# Reading mutations in a minibinder against a cupin domain

The target comes from an (S)-ureidoglycine aminohydrolase cupin domain-containing protein of Actinomycetota: MTGWKALAPGVPVDLSALPLDQDHEAVPDGQLGSPGTTTAARPLGSAAGLDEAGVWEMSVGVMTDTEADELFLVVAGEGTVEFLDPDLPAAELRPGTLMRLAQGMQTRWTVRRPLRKLYLA

The starting minibinder has 69 residues: DEDLTEEQLERFVRMIRFIILKNQGFPYKHRIMIRRVKNPRYRAELQALFERVAAERQARLAARNARAQ

The predicted pose of the binder on its target:
Amino acid sequence: MTGWKALAPGVPVDLSALPLDQDHEAVPDGQLGSPGTTTAARPLGSAAGLDEAGVWEMSVGVMTDTEADELFLVVAGEGTVEFLDPDLPAAELRPGTLMRLAQGMQTRWTVRRPLRKLYLA
Amino acid sequence: DEDLTEEQLERFVRMIRFIILKNQGFPYKHRIMIRRVKNPRYRAELQALFERVAAERQARLAARNARAQ
Repeated sequence: MTGWKALAPGVPVDLSALPLDQDHEAVPDGQLGSPGTTTAARPLGSAAGLDEAGVWEMSVGVMTDTEADELFLVVAGEGTVEFLDPDLPAAELRPGTLMRLAQGMQTRWTVRRPLRKLYLA
Repeated sequence: DEDLTEEQLERFVRMIRFIILKNQGFPYKHRIMIRRVKNPRYRAELQALFERVAAERQARLAARNARAQ
């Protein structure tokens, strides 16, 4: 397993404290990122019943995305996600927000404080 | 989702191929999308594409870093 570690039973991970500053990259060109917008992602591993768990972070900024089928929990930050397709109400994102995304959803993310989420798939 | 017609599966595969080729989205989301493709031939083709694009990205980053030296 290259580049990541499986989550070990009984060993805690503090998602909010995990350093991701070196993992940040500019938003890919086709995602309409506002100037200076960056994201980071780090896979943490898998466990029984999950194919992948990891952490994702977005700087202050705006971008669009095409979603995969995932469950996420916001652990830090503040923002909104708009649903461009299907047409659903926008949702506020803050620590404790739990949300499922379905494959193919077209979204727009507006982050006002660097937003970090745990993703489970 | 596993009960897609052949036509629906082909459209889904084309969407994933486009997203990967245009470097849209995030590698972790691409991995999830590919895993949801149940047809083994299509899944293998998408996985190979994903790995090739990742390798090309790494090569571009290496070239950029060398030029910046």

The site is largely acidic. Target residues D51, E52, D65, E67, D69 and E70 lie among the aromatic W56 and Y119 and the small T66, A68 and A121. The binder faces them mainly with helix 2 and the loop before it, while helices 1 and 3 also reach the target.

Every structure and binding outcome here is a computed prediction, not a measurement. All mutations are in the binder, and each mutant is compared with the parent sequence, the best design up to that point.

## Helix 2 and the acidic surface

Could you tell me whether K29I improves predicted affinity for the target?

Result: No, predicted affinity drops. In helix 2, K29 forms salt bridges with target D65 and E67 and rests against A68. Isoleucine cannot pair with those acids, a likely cause of the drop, although the mutant cannot be placed reliably on the target.

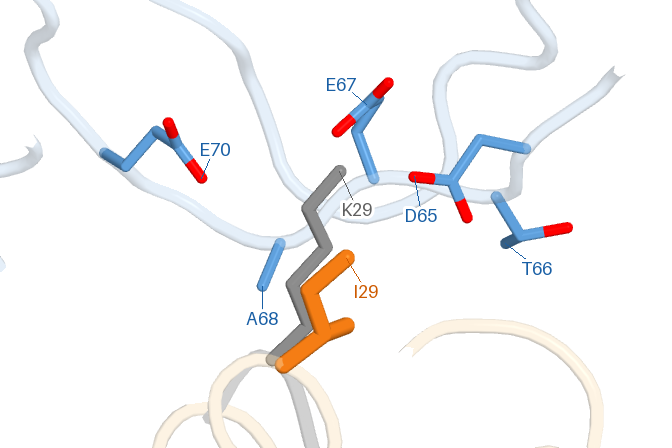
K29I is shown near target D65, E67 and A68, with the old side chain gray, the new one orange and target residues blue. In every panel, a dashed line is a polar contact in that particular model; only those that persist from model to model count as bonds in the text.

Is it true that M33D would leave modelled binding unaffected?

Result: No, modelled binding drops sharply. M33 of helix 2 lies against target T66, A68 and Q103. The mutant's placement is uncertain, but a short, negative side chain probably gives up that packing and is repelled by nearby acids.

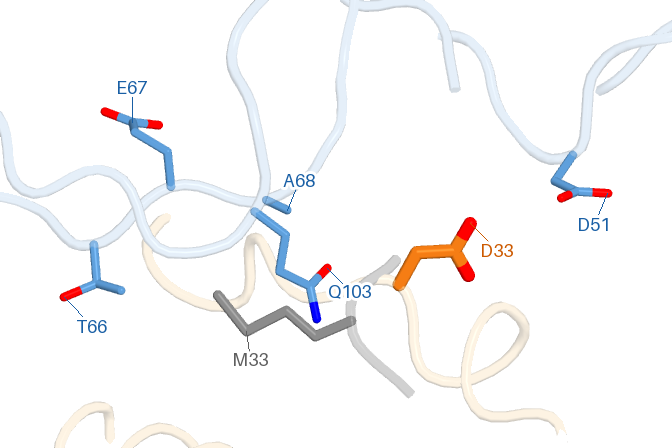
M33D is laid onto the parent's pose near target T66, A68 and Q103.

If we swap in R31H, is the binder expected to hold on any differently?

Result: Yes, it is expected to hold less well. R31 of helix 2 pairs with target E52. Histidine is shorter and mostly neutral, so it plausibly misses this salt bridge, though no dependable complex is available to check.

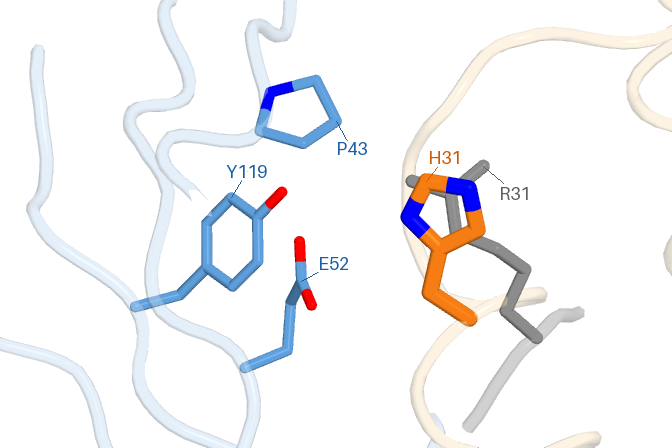
R31H appears with target P43, E52 and Y119.

## Helix 3

Is the interaction likely to be reinforced by A54D?

Result: Yes, it is predicted to strengthen, and A54D joins the parent sequence. Neither alanine nor aspartate at this helix 3 position keeps in contact with the target. Elsewhere, binder R57 now packs against its salt-bridge partner, target E25, while binder R36 stops packing against target D69. The benefit seems indirect, and these shifts do not establish its cause.

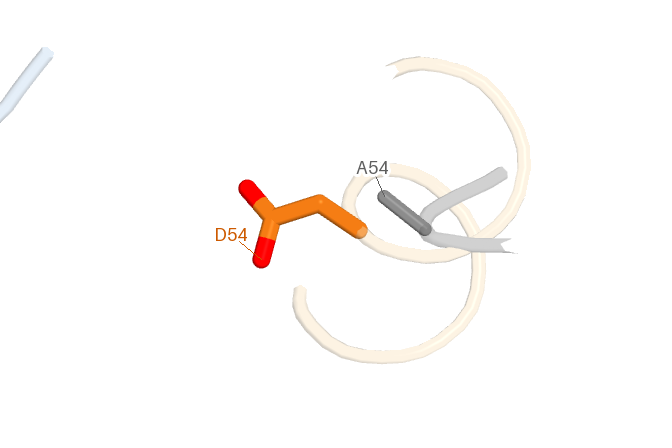
A54D is shown with no target residue close enough to draw.

## Helix 2 and its neighbours

What is the net effect on computed binding when the parent sequence takes R31W?

Result: A net loss is computed. Tryptophan only grazes target E52, where arginine forms a salt bridge, and binder F26 loses contact with target D65. Bulk appears to be no substitute for charge at position 31.

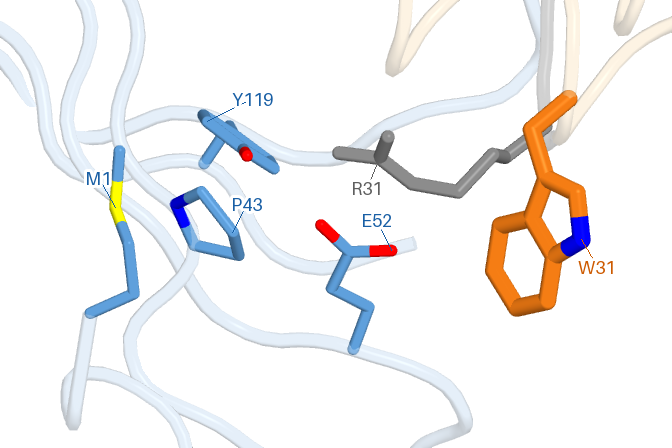
R31W appears with target P43, E52 and Y119.

Does I19V/Y28F improve the predicted affinity?

Result: No, predicted affinity falls. Valine in helix 1 still touches target T66. In helix 2, phenylalanine retains the packing against target A41, W56 and Y119, but loses the hydrogen bonds to E70 and K117, along with the packing against E70. The missing tyrosine hydroxyl is the likelier cause, though neither mutation is tested alone.

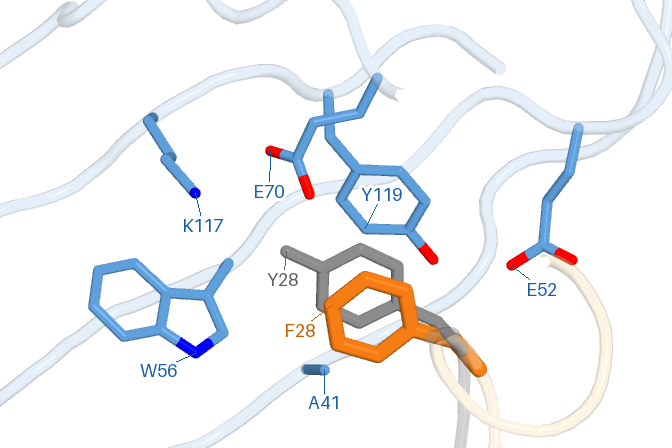
Y28F is shown among target W56, E70, K117 and Y119.

Would K29P/I32A leave modelled binding unaffected?

Result: No, modelled binding falls steeply, and no trustworthy bound arrangement emerges. Proline removes the charge facing target D65 and E67 and may distort helix 2. Alanine removes most of the side chain that covers target A68, D69 and A121. Either change, or both, could be responsible.

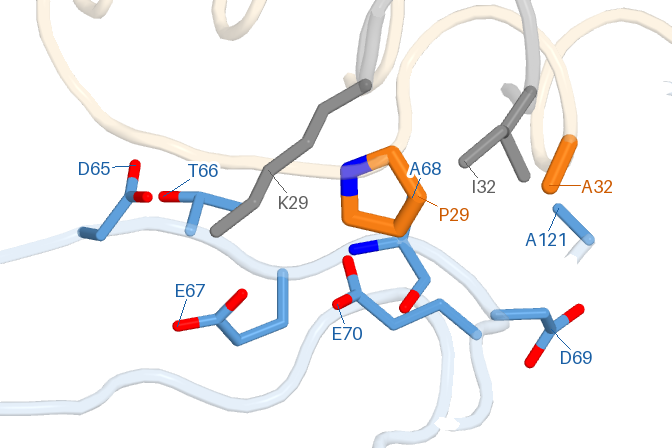
K29P/I32A is laid onto the parent's pose near target D65, E67, A68 and A121.

With R35P swapped in, is the binder predicted to hold on any differently?

Result: Yes, its predicted hold weakens. In the parent sequence, R35 forms salt bridges with target D51 and E52, whereas proline makes no lasting contact. Binder R36 picks up a bridge to target D51, but binder F26 and I32 lose some packing. Lost charge and a disturbed helix 2 may both contribute.

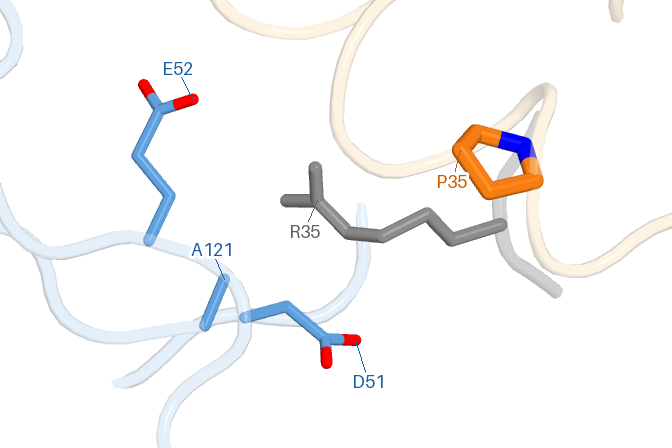
R35P appears with target D51, E52 and A121.

## The loop before helix 2

Is F26Y likely to reinforce the interaction?

Result: No, it is predicted to stay much as it is, and F26 remains. Phenylalanine sits against target T39, W56, M63 and D65, while tyrosine only brushes T39. This suggests that the ring's packing contributes little overall.

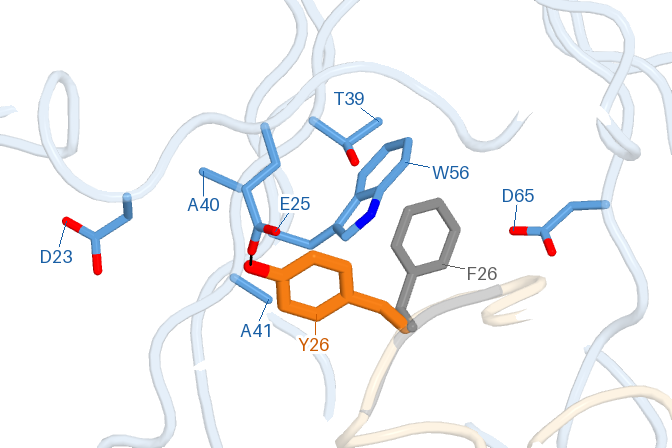
F26Y appears with target T39, W56 and D65.

What net effect does G25H have on computed binding?

Result: Essentially none is computed, so G25 stays. Its backbone hydrogen bond to target Q31 gives way to histidine packing against target V27 and P28 and a hydrogen bond to T39. Binder R31 also gains contact with target W4. The gains and the loss may roughly cancel.

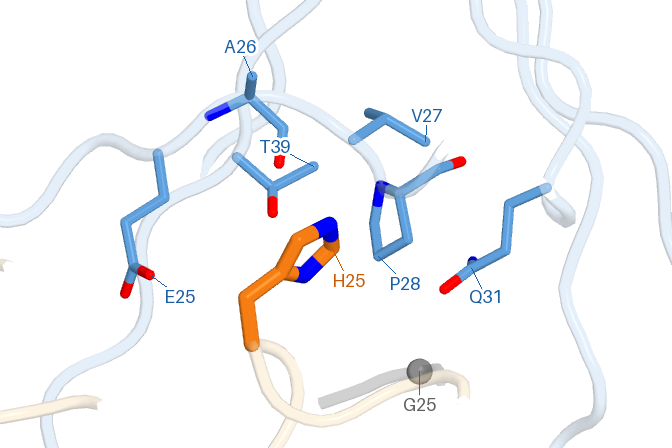
G25H is shown near target V27, P28, Q31 and T39, with the old binder laid onto the new pose.

## Charge and packing along helix 2

Can you tell whether K29N/R31M improves predicted affinity?

Result: Predicted affinity drops greatly. Neutral side chains replace the positive partners of target D65, E67 and E52. The mutant has no reliable placement, but the outcome fits a need for positive charge on this face.

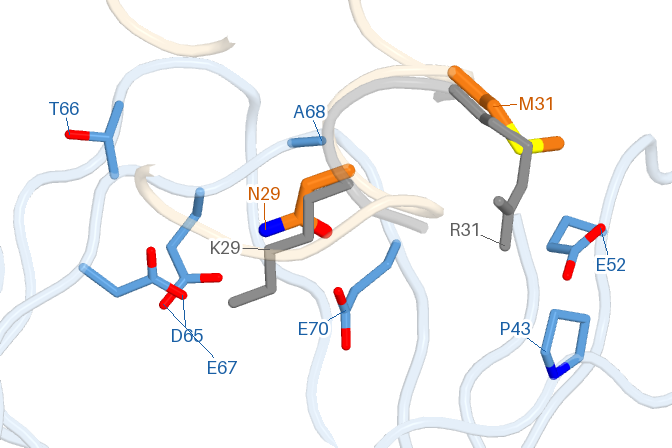
K29N/R31M appears with target E52, D65 and E67.

Is it true that M33L would leave modelled binding unaffected?

Result: Yes, modelled binding is essentially unaffected, and M33 is retained. Leucine keeps the contacts with target A68 and Q103, although both it and binder I19 lose touch with target T66. Set beside M33D, this suggests that hydrophobic character matters more here than exact shape.

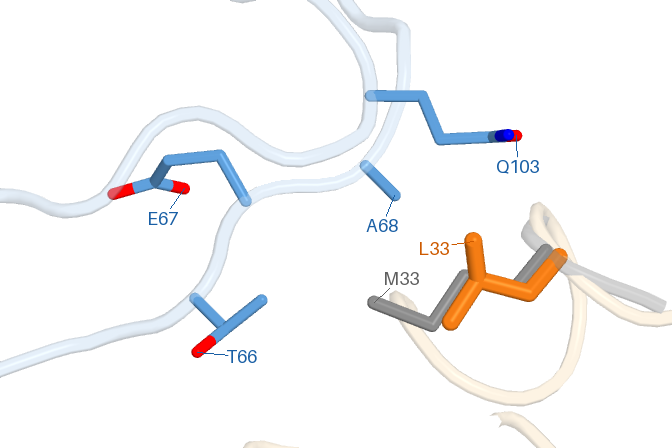
M33L appears with target T66, A68 and Q103.

If we swap in M15I/R35K, does the predicted hold change?

Result: Not really; the predicted hold is about the same, and neither mutation is kept. Position 15 in helix 1 loses a faint contact with target Q103. Lysine at 35 still lies against target D51, but without the salt bridges to D51 and E52. Those bridges may therefore be dispensable, which points toward backbone disturbance as the trouble with R35P.

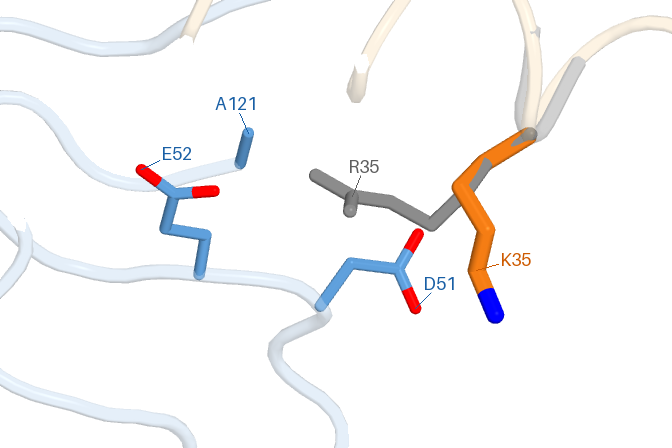
R35K appears with target D51, E52 and A121.

Is the interaction likely to be reinforced by Y28F/R31K?

Result: No, it is predicted to be undermined. Lysine preserves the salt bridge to target E52, though binder R35 loses its own bridge there. Phenylalanine loses the hydrogen bonds to target E70 and K117 and the packing against W56 and E70. Both mutants containing Y28F fare worse, which implicates the hydroxyl without isolating it.

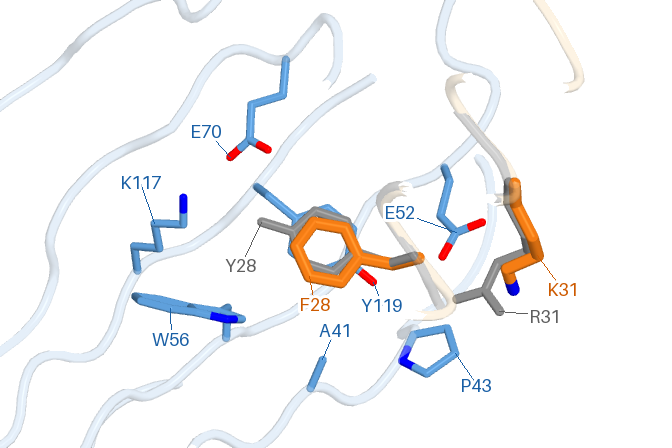
Y28F/R31K is shown among target E52, W56, E70 and K117.

## The loop and the surrounding helices

What is the net effect on computed binding when the parent sequence takes F26P?

Result: A net gain is computed, and F26P is carried forward. Proline keeps the contact with target W56 but gives up T39, M63 and D65, while binder R36 gains packing against target Q103. The contacts alone do not explain the gain. Proline may stiffen the loop in a shape suited to the site.

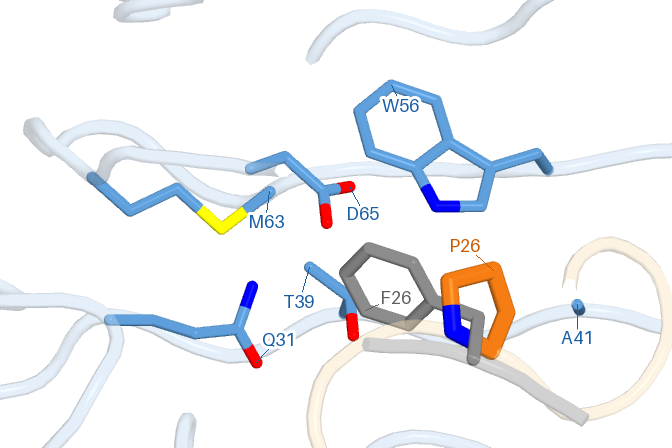
F26P appears with target T39, W56, M63 and D65.

Could you tell me whether K29M improves predicted affinity?

Result: No, predicted affinity drops. Methionine rests against target E67 and A68 but cannot form lysine's salt bridges with D65 and E67. Since the side chains are similar in size, charge is the probable difference, apparently outweighing any repulsion between K29 and nearby target K117.

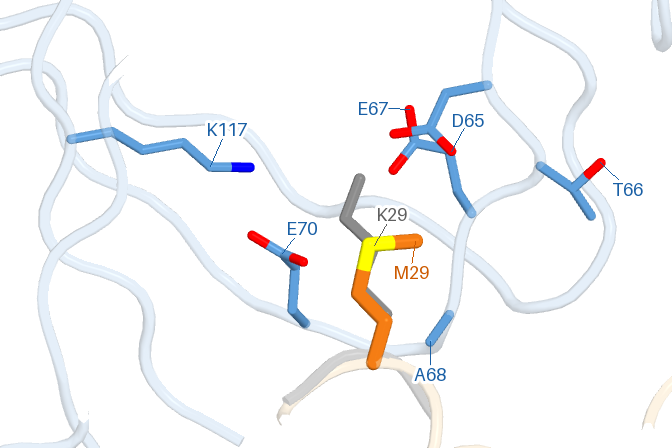
K29M appears with target D65, E67, A68 and K117.

Is it true that I19L/K22N would leave modelled binding unaffected?

Result: No, modelled binding rises, and both helix 1 mutations join the parent sequence. Leucine meets target T66 as isoleucine does, and asparagine, like lysine, only skims target P28. Binder R36 loses its packing against target Q103. These contacts do not account for the improvement, and neither mutation can be credited alone.

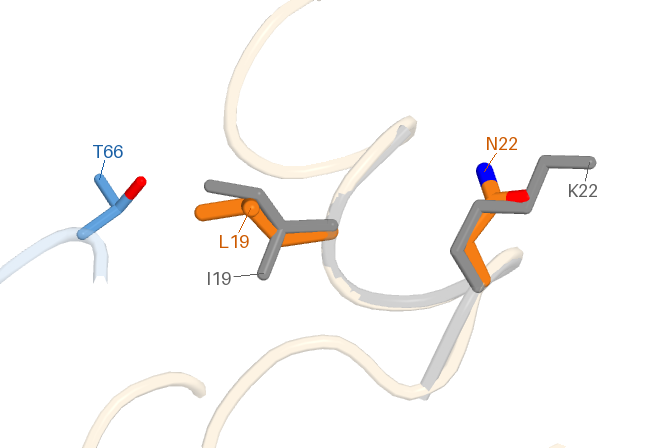
I19L/K22N appears with target T66.

If we swap in P26Q/N65R, is the binder expected to hold on any differently?

Result: Yes, it is expected to hold less well. Glutamine hydrogen-bonds to target Q31, T39 and W56, but binder Q24 and G25 lose their contacts with Q31. In helix 3, arginine trades asparagine's packing and hydrogen bond to target Q22 for a salt bridge with D23. A looser loop or the lost Q22 contact may outweigh the new bonds.

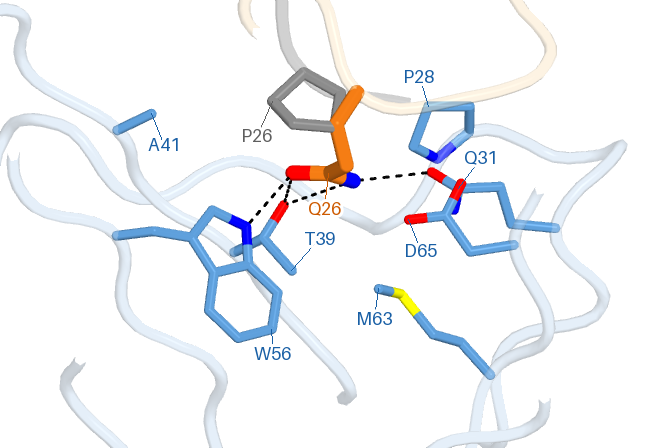
P26Q appears with target Q31, T39, W56 and M63.

## The whole interface

The best design carries I19L/K22N/F26P/A54D and is predicted to bind far better than the start, with a confidently modelled interface.

Its sequence is: DEDLTEEQLERFVRMIRFLILNNQGPPYKHRIMIRRVKNPRYRAELQALFERVDAERQARLAARNARAQ

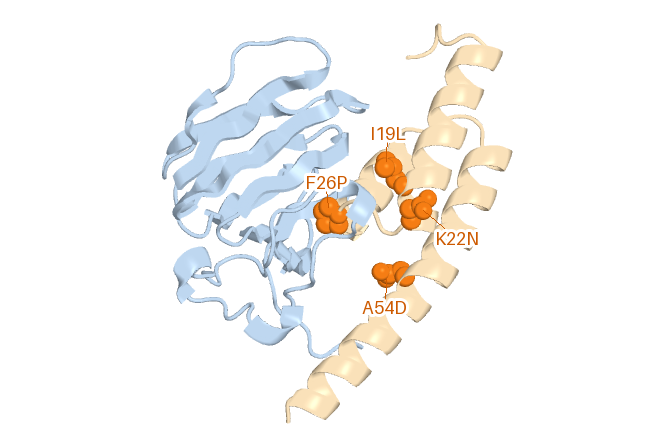
The final complex shows the target in pale blue and the binder in pale orange, with side chains that differ from the start as orange spheres.

The predictions favor a positively charged helix 2, with K29 facing target D65 and E67 and R31 facing target E52. They appear to favor tyrosine at 28, its ring against target W56 and Y119 and its hydroxyl toward E70 and K117. Hydrophobic side chains cover the area around target A68: isoleucine at 32, and methionine or leucine at 33. Position 35 seems to accept arginine or lysine.

Around this core, the predictions favor proline at 26 against target W56, L19 together with N22, and D54 away from the contact surface. In the best design, binder R57 and L61 also meet target E25, while binder R64 and N65 hydrogen-bond to the backbone of target Q22, though none of these positions is tested alone.

The predictions argue against removing the charge at 29 or 31, placing aspartate at 33, putting proline within helix 2 and, probably, dropping the hydroxyl at 28.